Side-chain replacements in a minibinder against a bacterial Bro-N domain protein

The target was a bacterial Bro-N domain-containing protein.

Target sequence: MEQKLVVFQNKKIRRVMHNEEWWFSVVDVIEALTDSLKPRDYWYAMKIRVKSEDEVELSTICRQLKLESSDGKKYLTDCANTEGLFRIIQSIPSKKRKLNYQRSIKTFGI

Starting binder sequence: MSEREEKLEFAFMGFAFLIGRGLMPFEDVEKLFEKRPEVYPTERAYRELMEAAKYVKDPEIRRKFEEFFERKRKRQ

Computed backbone of the complex, before any changes:
């Protein structure tokens, strides 16, 4: 008996309603899309690289909003709305892209 | 495919992943792309969007998702 599992992860992307739209934690999105073990370091390096290479300040499309962290405390966190995320995701380098939630995914009966 | 096209493709596929896992509401993505009528998914991104739609639990939201990106594909 083979169990095929489509995993709908409960890992949340933190979000807050601000000015009548949802704003999402940028580091949470990066972690979800890249499986980076150090998404905060990844995001910091990305801001520097994109400024250097494209002359774009990614921080200007973000807002610092309070979100709850894993320790239960709230911290100012870089957040973006969907427009900002669309721009940020475009800047993730091809080596780090991971878009395979469906790989979780069937197993043939052997 | 150009670097610009690859970046846009990945961004569409990223949104497909997030919407399909219930991590991002489709309505906010819909508003984004209605303001950008010139931005279209590649065929690969379109296929990933349609696959992601299958995991949207609310059937009315799933129908809206599918219809929206079908229109966006065809406007090319």
């Amino acid at each position: 008996m083979e169990q095929k599992l489509v995993v709908f992860q409960n890992k949340k992307i933190r979000r807050v309603m601000h000015n009548e739209e949802w704003w999402f934690s940028v580091v949470d999105v990066i972690e979800a899309l890249t499986d980076s073990l150090k998404p905060r370091d990844y995001w910091y390096a990305m801001k520097i690289r994109v400024k250097s290479e494209d002359e774009v300040e990614l921080s200007t499309i973000c807002r610092q909003l309070k979100l709850e962290s894993s320790d239960g405390k709230k911290y100012l966190t870089d957040c973006a709305n969907t427009e900002g995320l669309f721009r940020i995701i475009q800047s993730i380098p091809s080596k780090k892209r991971k878009l395979n939630y469906q790989r979780s995914i069937k197993t043939f009966g052997i | 495919m150009s670097e610009r096209e690859e970046k846009l493709e990945f961004a569409f596929m990223g949104f497909a992943f997030l919407i399909g896992r219930g991590l991002m509401p489709f309505e906010d993505v819909e508003k984004l792309f209605e303001k950008r009528p010139e931005v279209y998914p590649t065929e690969r991104a379109y296929r990933e969007l349609m696959e992601a739609a299958k995991y949207v639990k609310d059937p009315e939201i799933r129908r809206k998702f599918e219809e929206f990106f079908e229109r966006k594909r065809k406007r090319q």

All structures and outcomes here are model predictions, and none was checked by experiment.

The first variant combined L18->R, M24->Q and F33->W. Binder L18 had packed against target I13 and L33, M24 had grazed target F24, T82 and L85, and F33 had rested on target F86. The modelled interaction became much weaker, with no reliable placement of the binder. A charge among nonpolar side chains was one plausible cause.

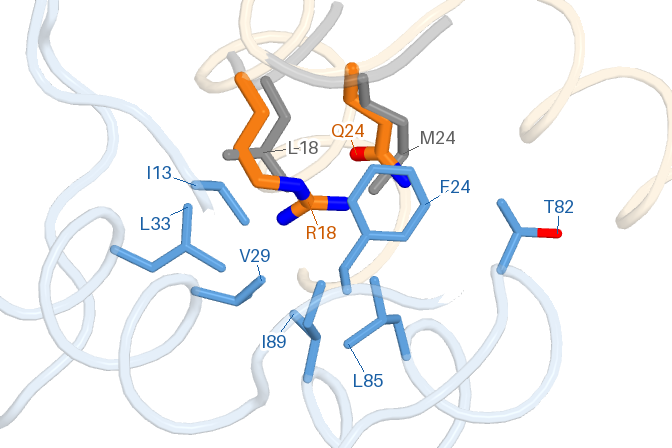
L18->R and M24->Q overlaid on the earlier pose near target I13, F24 and L33, with old side chains gray, new ones orange and target residues blue. Here and below, any dashes link polar atoms that lie close in one sampled model; only those that persist from model to model count as bonds in the text.

Next came L23->P and P25->T in a binder loop, where L23 had touched target K12 and I13, and P25 target F24. The predicted interaction weakened sharply, and the binding arrangement became uncertain. Proline restricts the backbone, so moving it may have reshaped the loop.

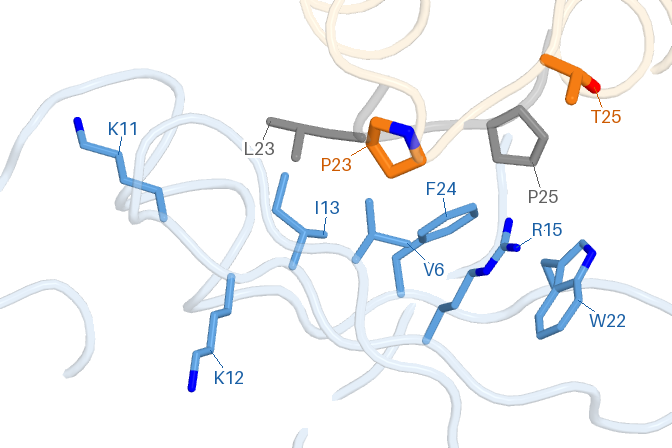
L23->P and P25->T near target K12, I13 and F24.

R21->N and P25->S replaced binder residues lying against target F8 and F24, respectively. The result was a far weaker modelled interaction. Without a dependable pose, the cause remained unclear.

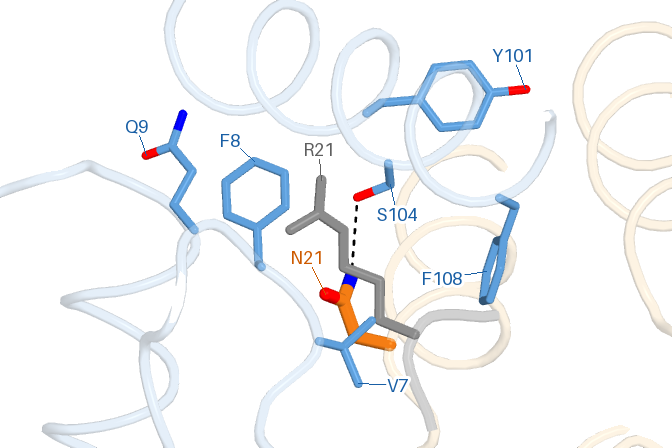
R21->N near target F8 and Q9.

R21->N was then combined with M13->R and G20->E. Of these binder residues, only R21 had a steady contact, with target F8. The modelled interaction got weaker. N21 only brushed F8, the new charges found no lasting partners, and binder R36 traded its salt bridge to target E83 for packing on target F86. Those lost contacts may have contributed.

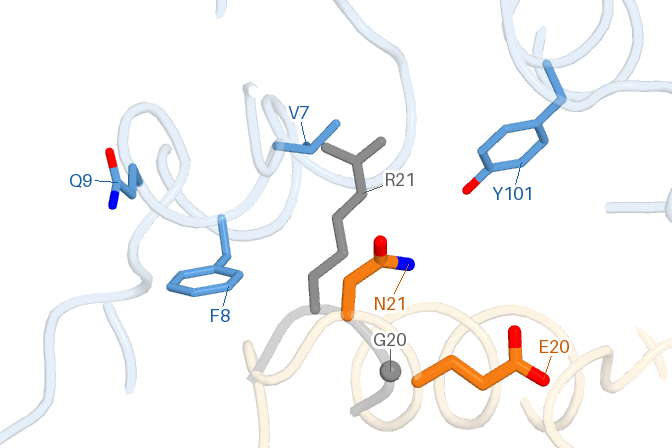
R21->N and G20->E near target F8 and Q9.

K7->M changed a helix 1 residue that packed on target Q90, while K57->R changed a loop residue with no regular target contact. The modelled interaction grew stronger, and this became the working design. M7 still met Q90, and R57 stayed unengaged. Elsewhere, binder F10 reached target L33, binder L23 gained packing and a backbone hydrogen bond with target R15, and binder P25 left target F24. The benefit may therefore have been indirect.

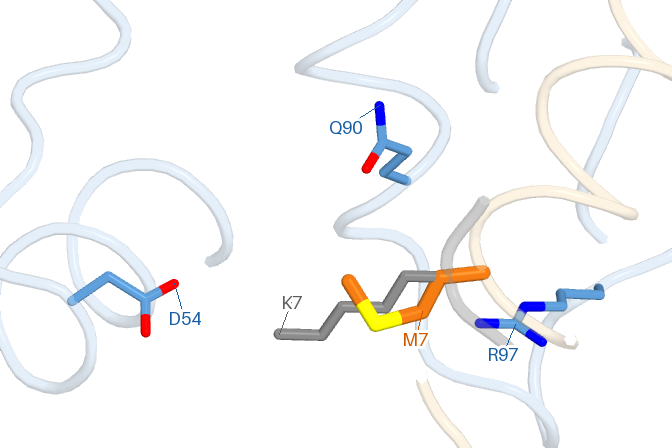
K7->M near target Q90.

The next pair was F10->Y and M13->L. Binder F10 had nestled among target L33, I89, I92, R97 and L99, while M13 had skimmed target L99 and Y101. The predicted interaction was much weaker. L13 packed on Y101, but Y10 kept only R97, suggesting that a hydroxyl was poorly accommodated in this largely nonpolar site.

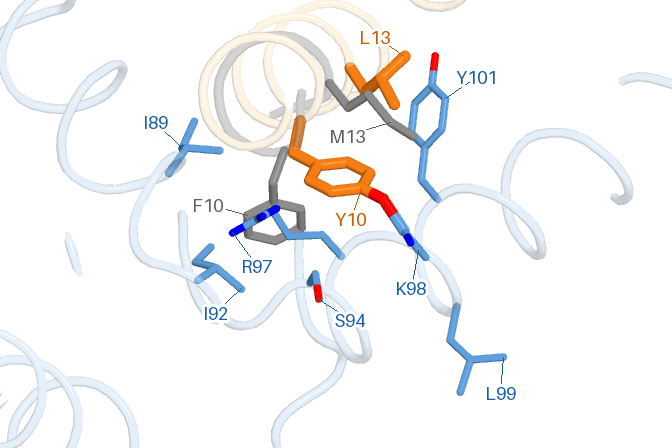
F10->Y and M13->L near target I89, I92, R97 and Y101.

F15->M came with R21->D. Binder F15 had covered target T82, L85, F86 and I89, and R21 had hydrogen-bonded to the backbone of target Q9. A large weakening of the modelled interaction followed. M15 retained only F86, and D21 hardly reached Q9. Methionine probably could not match the ring's coverage, and aspartate cannot donate arginine's hydrogen bond.

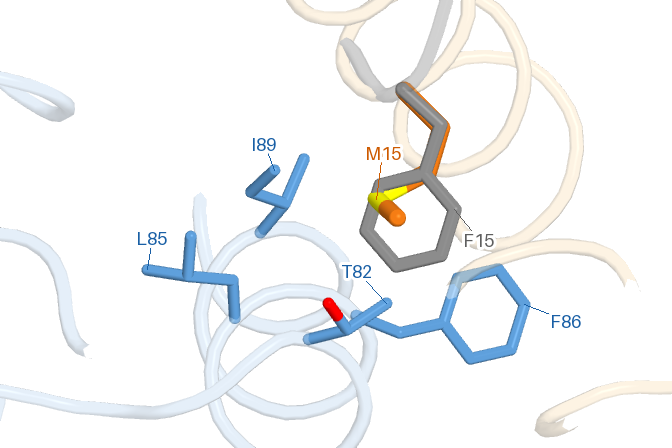
F15->M near target T82, L85, F86 and I89.

G22->I and D28->S altered a binder loop glycine just touching target R15 and a helix 2 aspartate against target T82. The modelled interaction weakened greatly, leaving no trustworthy pose. Glycine allows turns that branched isoleucine resists, which may have mattered.

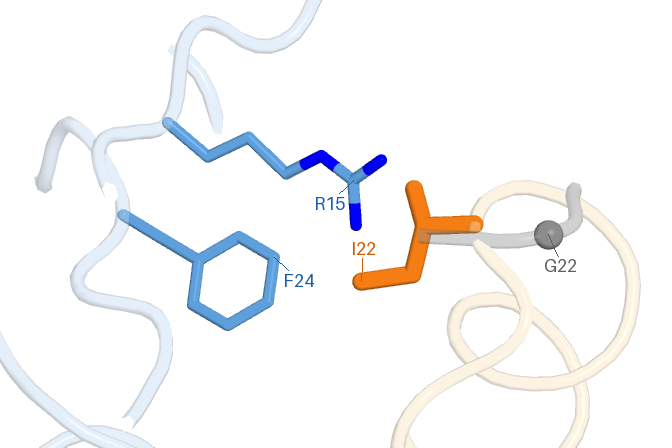
G22->I overlaid on the earlier pose near target R15 and F24.

F10->Y and F12->Y added hydroxyls to binder rings, the former sitting by target L33, I89, I92, R97 and L99, the latter on target F86. The predicted interaction became far weaker. The binder shifted, Y10 again held only R97, and Y12 scarcely met F86. The repeated loss of packing cast further suspicion on tyrosine at position 10.

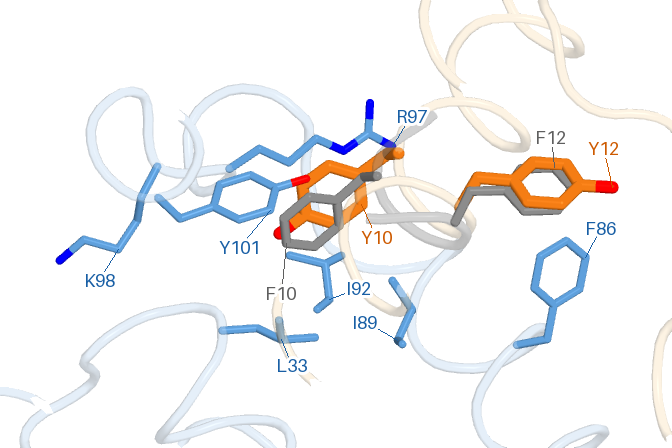
F10->Y and F12->Y near target F86, I89, I92 and R97.

Another variant combined M7->K, R36->Y and Y55->K. Binder M7 had packed on target Q90, R36 had formed a salt bridge with target E83, and Y55 had lacked a steady contact. The modelled interaction got stronger, making this the working design, with R57 retained. The restored K7 still met Q90, K55 stayed free, and Y36 both packed against and hydrogen-bonded to E83. Binder R21 also gained a hydrogen bond to the backbone of target K11. Tyrosine's combination of ring and hydroxyl may have suited E83, though it was not tested alone.

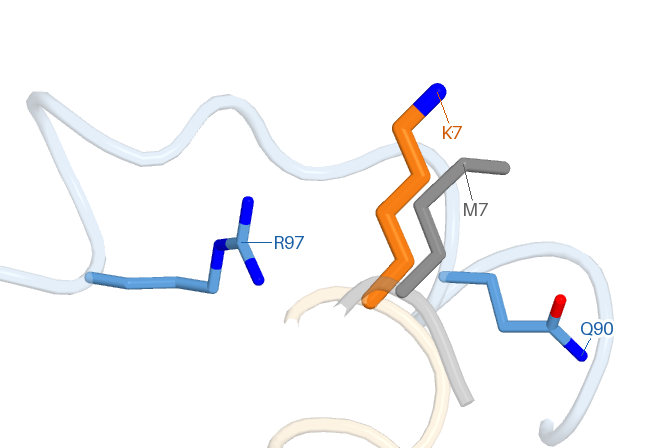
M7->K near target Q90 and R97.

E9->V, F10->K and M13->G followed in helix 1. Binder E9 had no steady partner, F10 now lay among target F8, L33, I89, I92, R97 and Y101, and M13 touched target V6 and Y101. The predicted interaction was much weaker. In a shifted pose, V9 met Y101, G13 had no lasting contact, and K10 hydrogen-bonded to target S94 and the backbone of Q90 and I92. These bonds apparently could not compensate for the ring's packing.

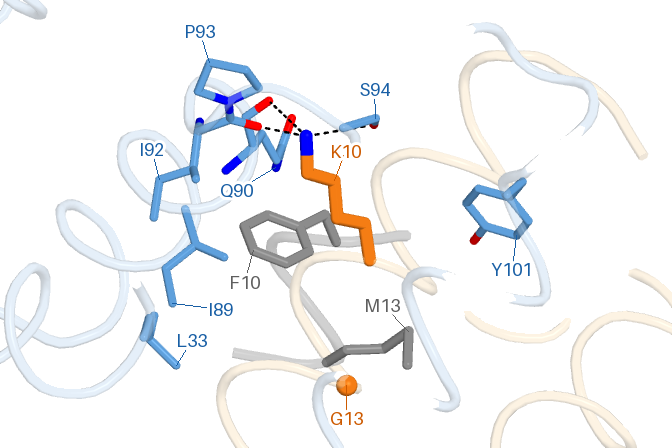
F10->K and M13->G near target I89, Q90, I92 and S94.

E9->V and F10->K were also tried with M13 intact, replacing the same unengaged glutamate and well-packed ring. Again the modelled interaction weakened greatly, so the glycine was not needed for a large loss. The binder moved, V9 found no steady partner, and K10 bonded to target S94 and the I92 backbone while touching L99 and Y101. Losing phenylalanine was the likelier cause.

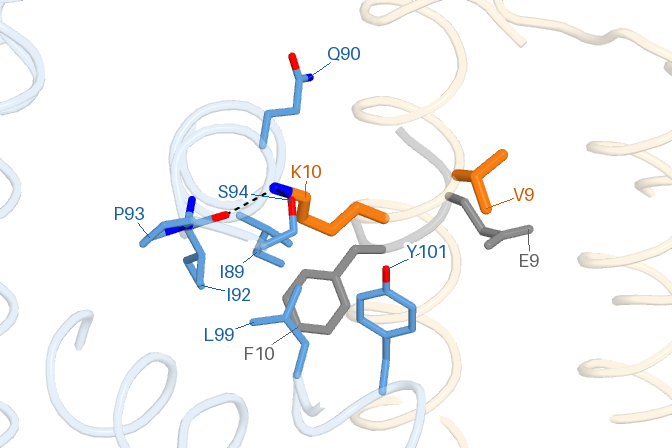
F10->K and E9->V near target I92, S94 and Y101.

R21->N was next paired with R47->E. Binder R21 had bonded to the backbone of target K11, while R47 in helix 3 had no regular contact. The modelled interaction was essentially unchanged, and the working design stayed. N21 packed on target V6, and E47 remained unengaged. The arginine's hydrogen bond thus seemed dispensable here.

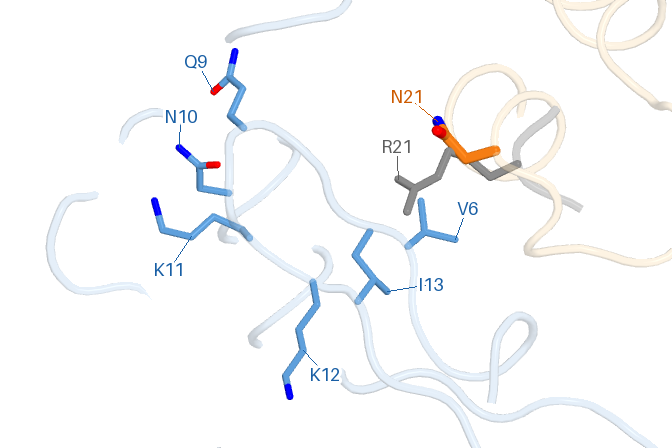
R21->N near target V6 and K11.

E6->D and A11->L came next. Binder E6 had made a backbone hydrogen bond to target R97, and A11 had fitted against target F86 and I89. The predicted interaction weakened. D6 formed a salt bridge with R97 and L11 additionally reached target Q90, but binder K7 lost Q90, and binder L8 lost both F86 and Q90. The larger leucine may have lifted its neighbours away.

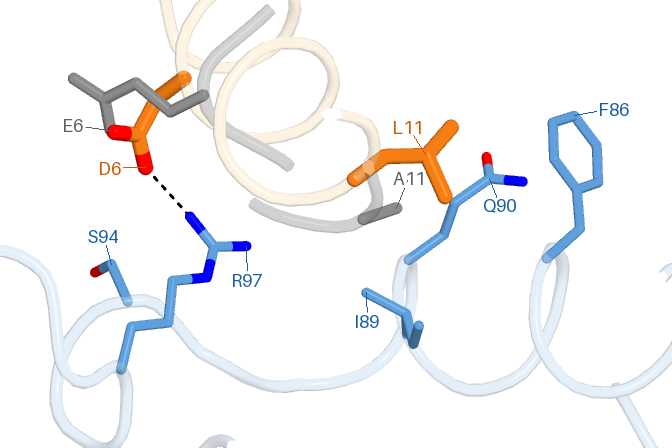
A11->L and E6->D near target F86, I89, Q90 and R97.

R21->Y, M24->F and E51->D were combined. Binder R21 had bonded to the target K11 backbone, M24 had packed on target F24 and T82, and E51 had no steady contact. The modelled interaction became far weaker. Y21 met target V6 and V7, binder F24 added target L85, and D51 stayed free. However, the pose moved and binder F10 lost target I89 and I92, so the new rings may have displaced more valuable packing.

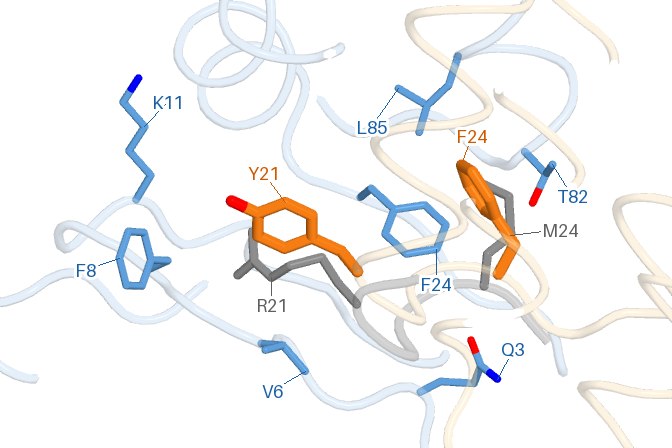
R21->Y and M24->F near target V6, F24, T82 and L85.

F12->Y and G14->W changed a binder ring on target F86 and a glycine that barely reached target L33. The predicted interaction weakened severely, and no pose could be trusted. Tryptophan probably needed more room than this face of helix 1 offered, although Y12 may also have contributed.

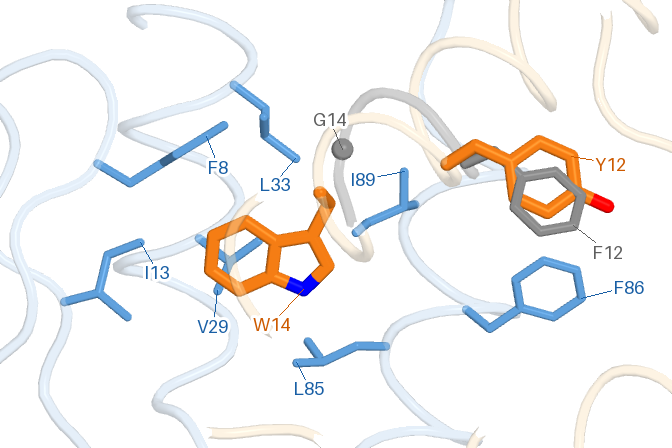
G14->W and F12->Y near target L33, F86 and I89.

P25->K, K31->Y and L32->I were made together. Binder P25 had rested on target W22, K31 had grazed target E21, and L32 had packed on target T82, E83 and F86. The modelled interaction held about level, and the replacements were not kept. K25 bonded to the target E20 backbone, Y31 brushed E83, and I32 preserved leucine's contacts. Binder F15, M24 and F33 lost some packing, so gains and losses may have balanced.

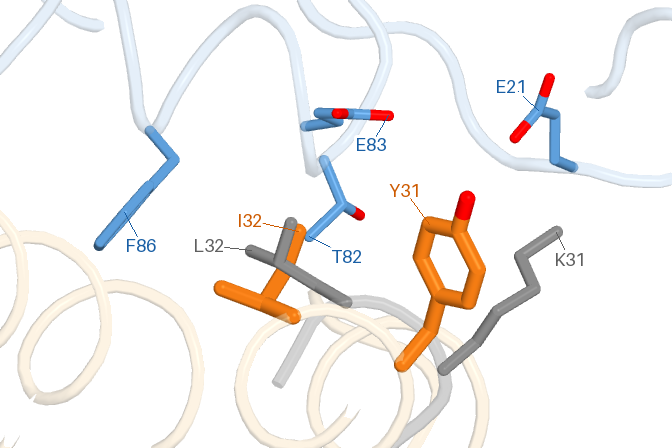
L32->I and K31->Y near target E21, T82, E83 and F86.

The best design overall carried R36->Y, Y55->K and K57->R. Its modelled interaction was far stronger than the starting binder's, and its interface was predicted with confidence.

Final binder sequence: MSEREEKLEFAFMGFAFLIGRGLMPFEDVEKLFEKYPEVYPTERAYRELMEAAKKVRDPEIRRKFEEFFERKRKRQ

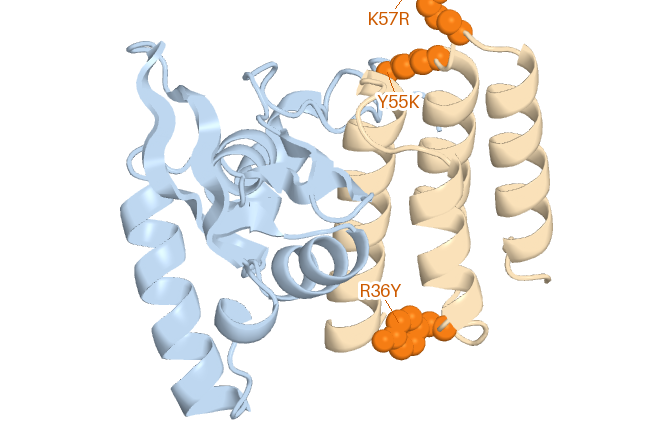
The final complex, with the target pale blue, the binder pale orange and side chains differing from the start as orange spheres.

The predictions favor a largely nonpolar face on helix 1, though every variant combined replacements, so single-position preferences remain inferences. Binder position 10 appears to need phenylalanine against target F8, L33, I89, I92, R97 and Y101, and position 15 phenylalanine across target T82, L85, F86 and I89. Binder L8, F12, L32, F33 and V39 supply further hydrophobic packing around target F86. Small residues seem preferable at binder positions 11 and 14, as does keeping G22 and L23 in the loop beside target R15. Target E83 appears well served by binder Y36 alongside a salt bridge from binder K35.

The predictions allow some variation, including asparagine at binder position 21, lysine at 25 and isoleucine at 32 in the combinations tried. They argue against hydroxyls or charges in place of the central phenylalanines, against bulk where the helix lies close to the target, and against extra contacts that come at the cost of the packing around binder F10.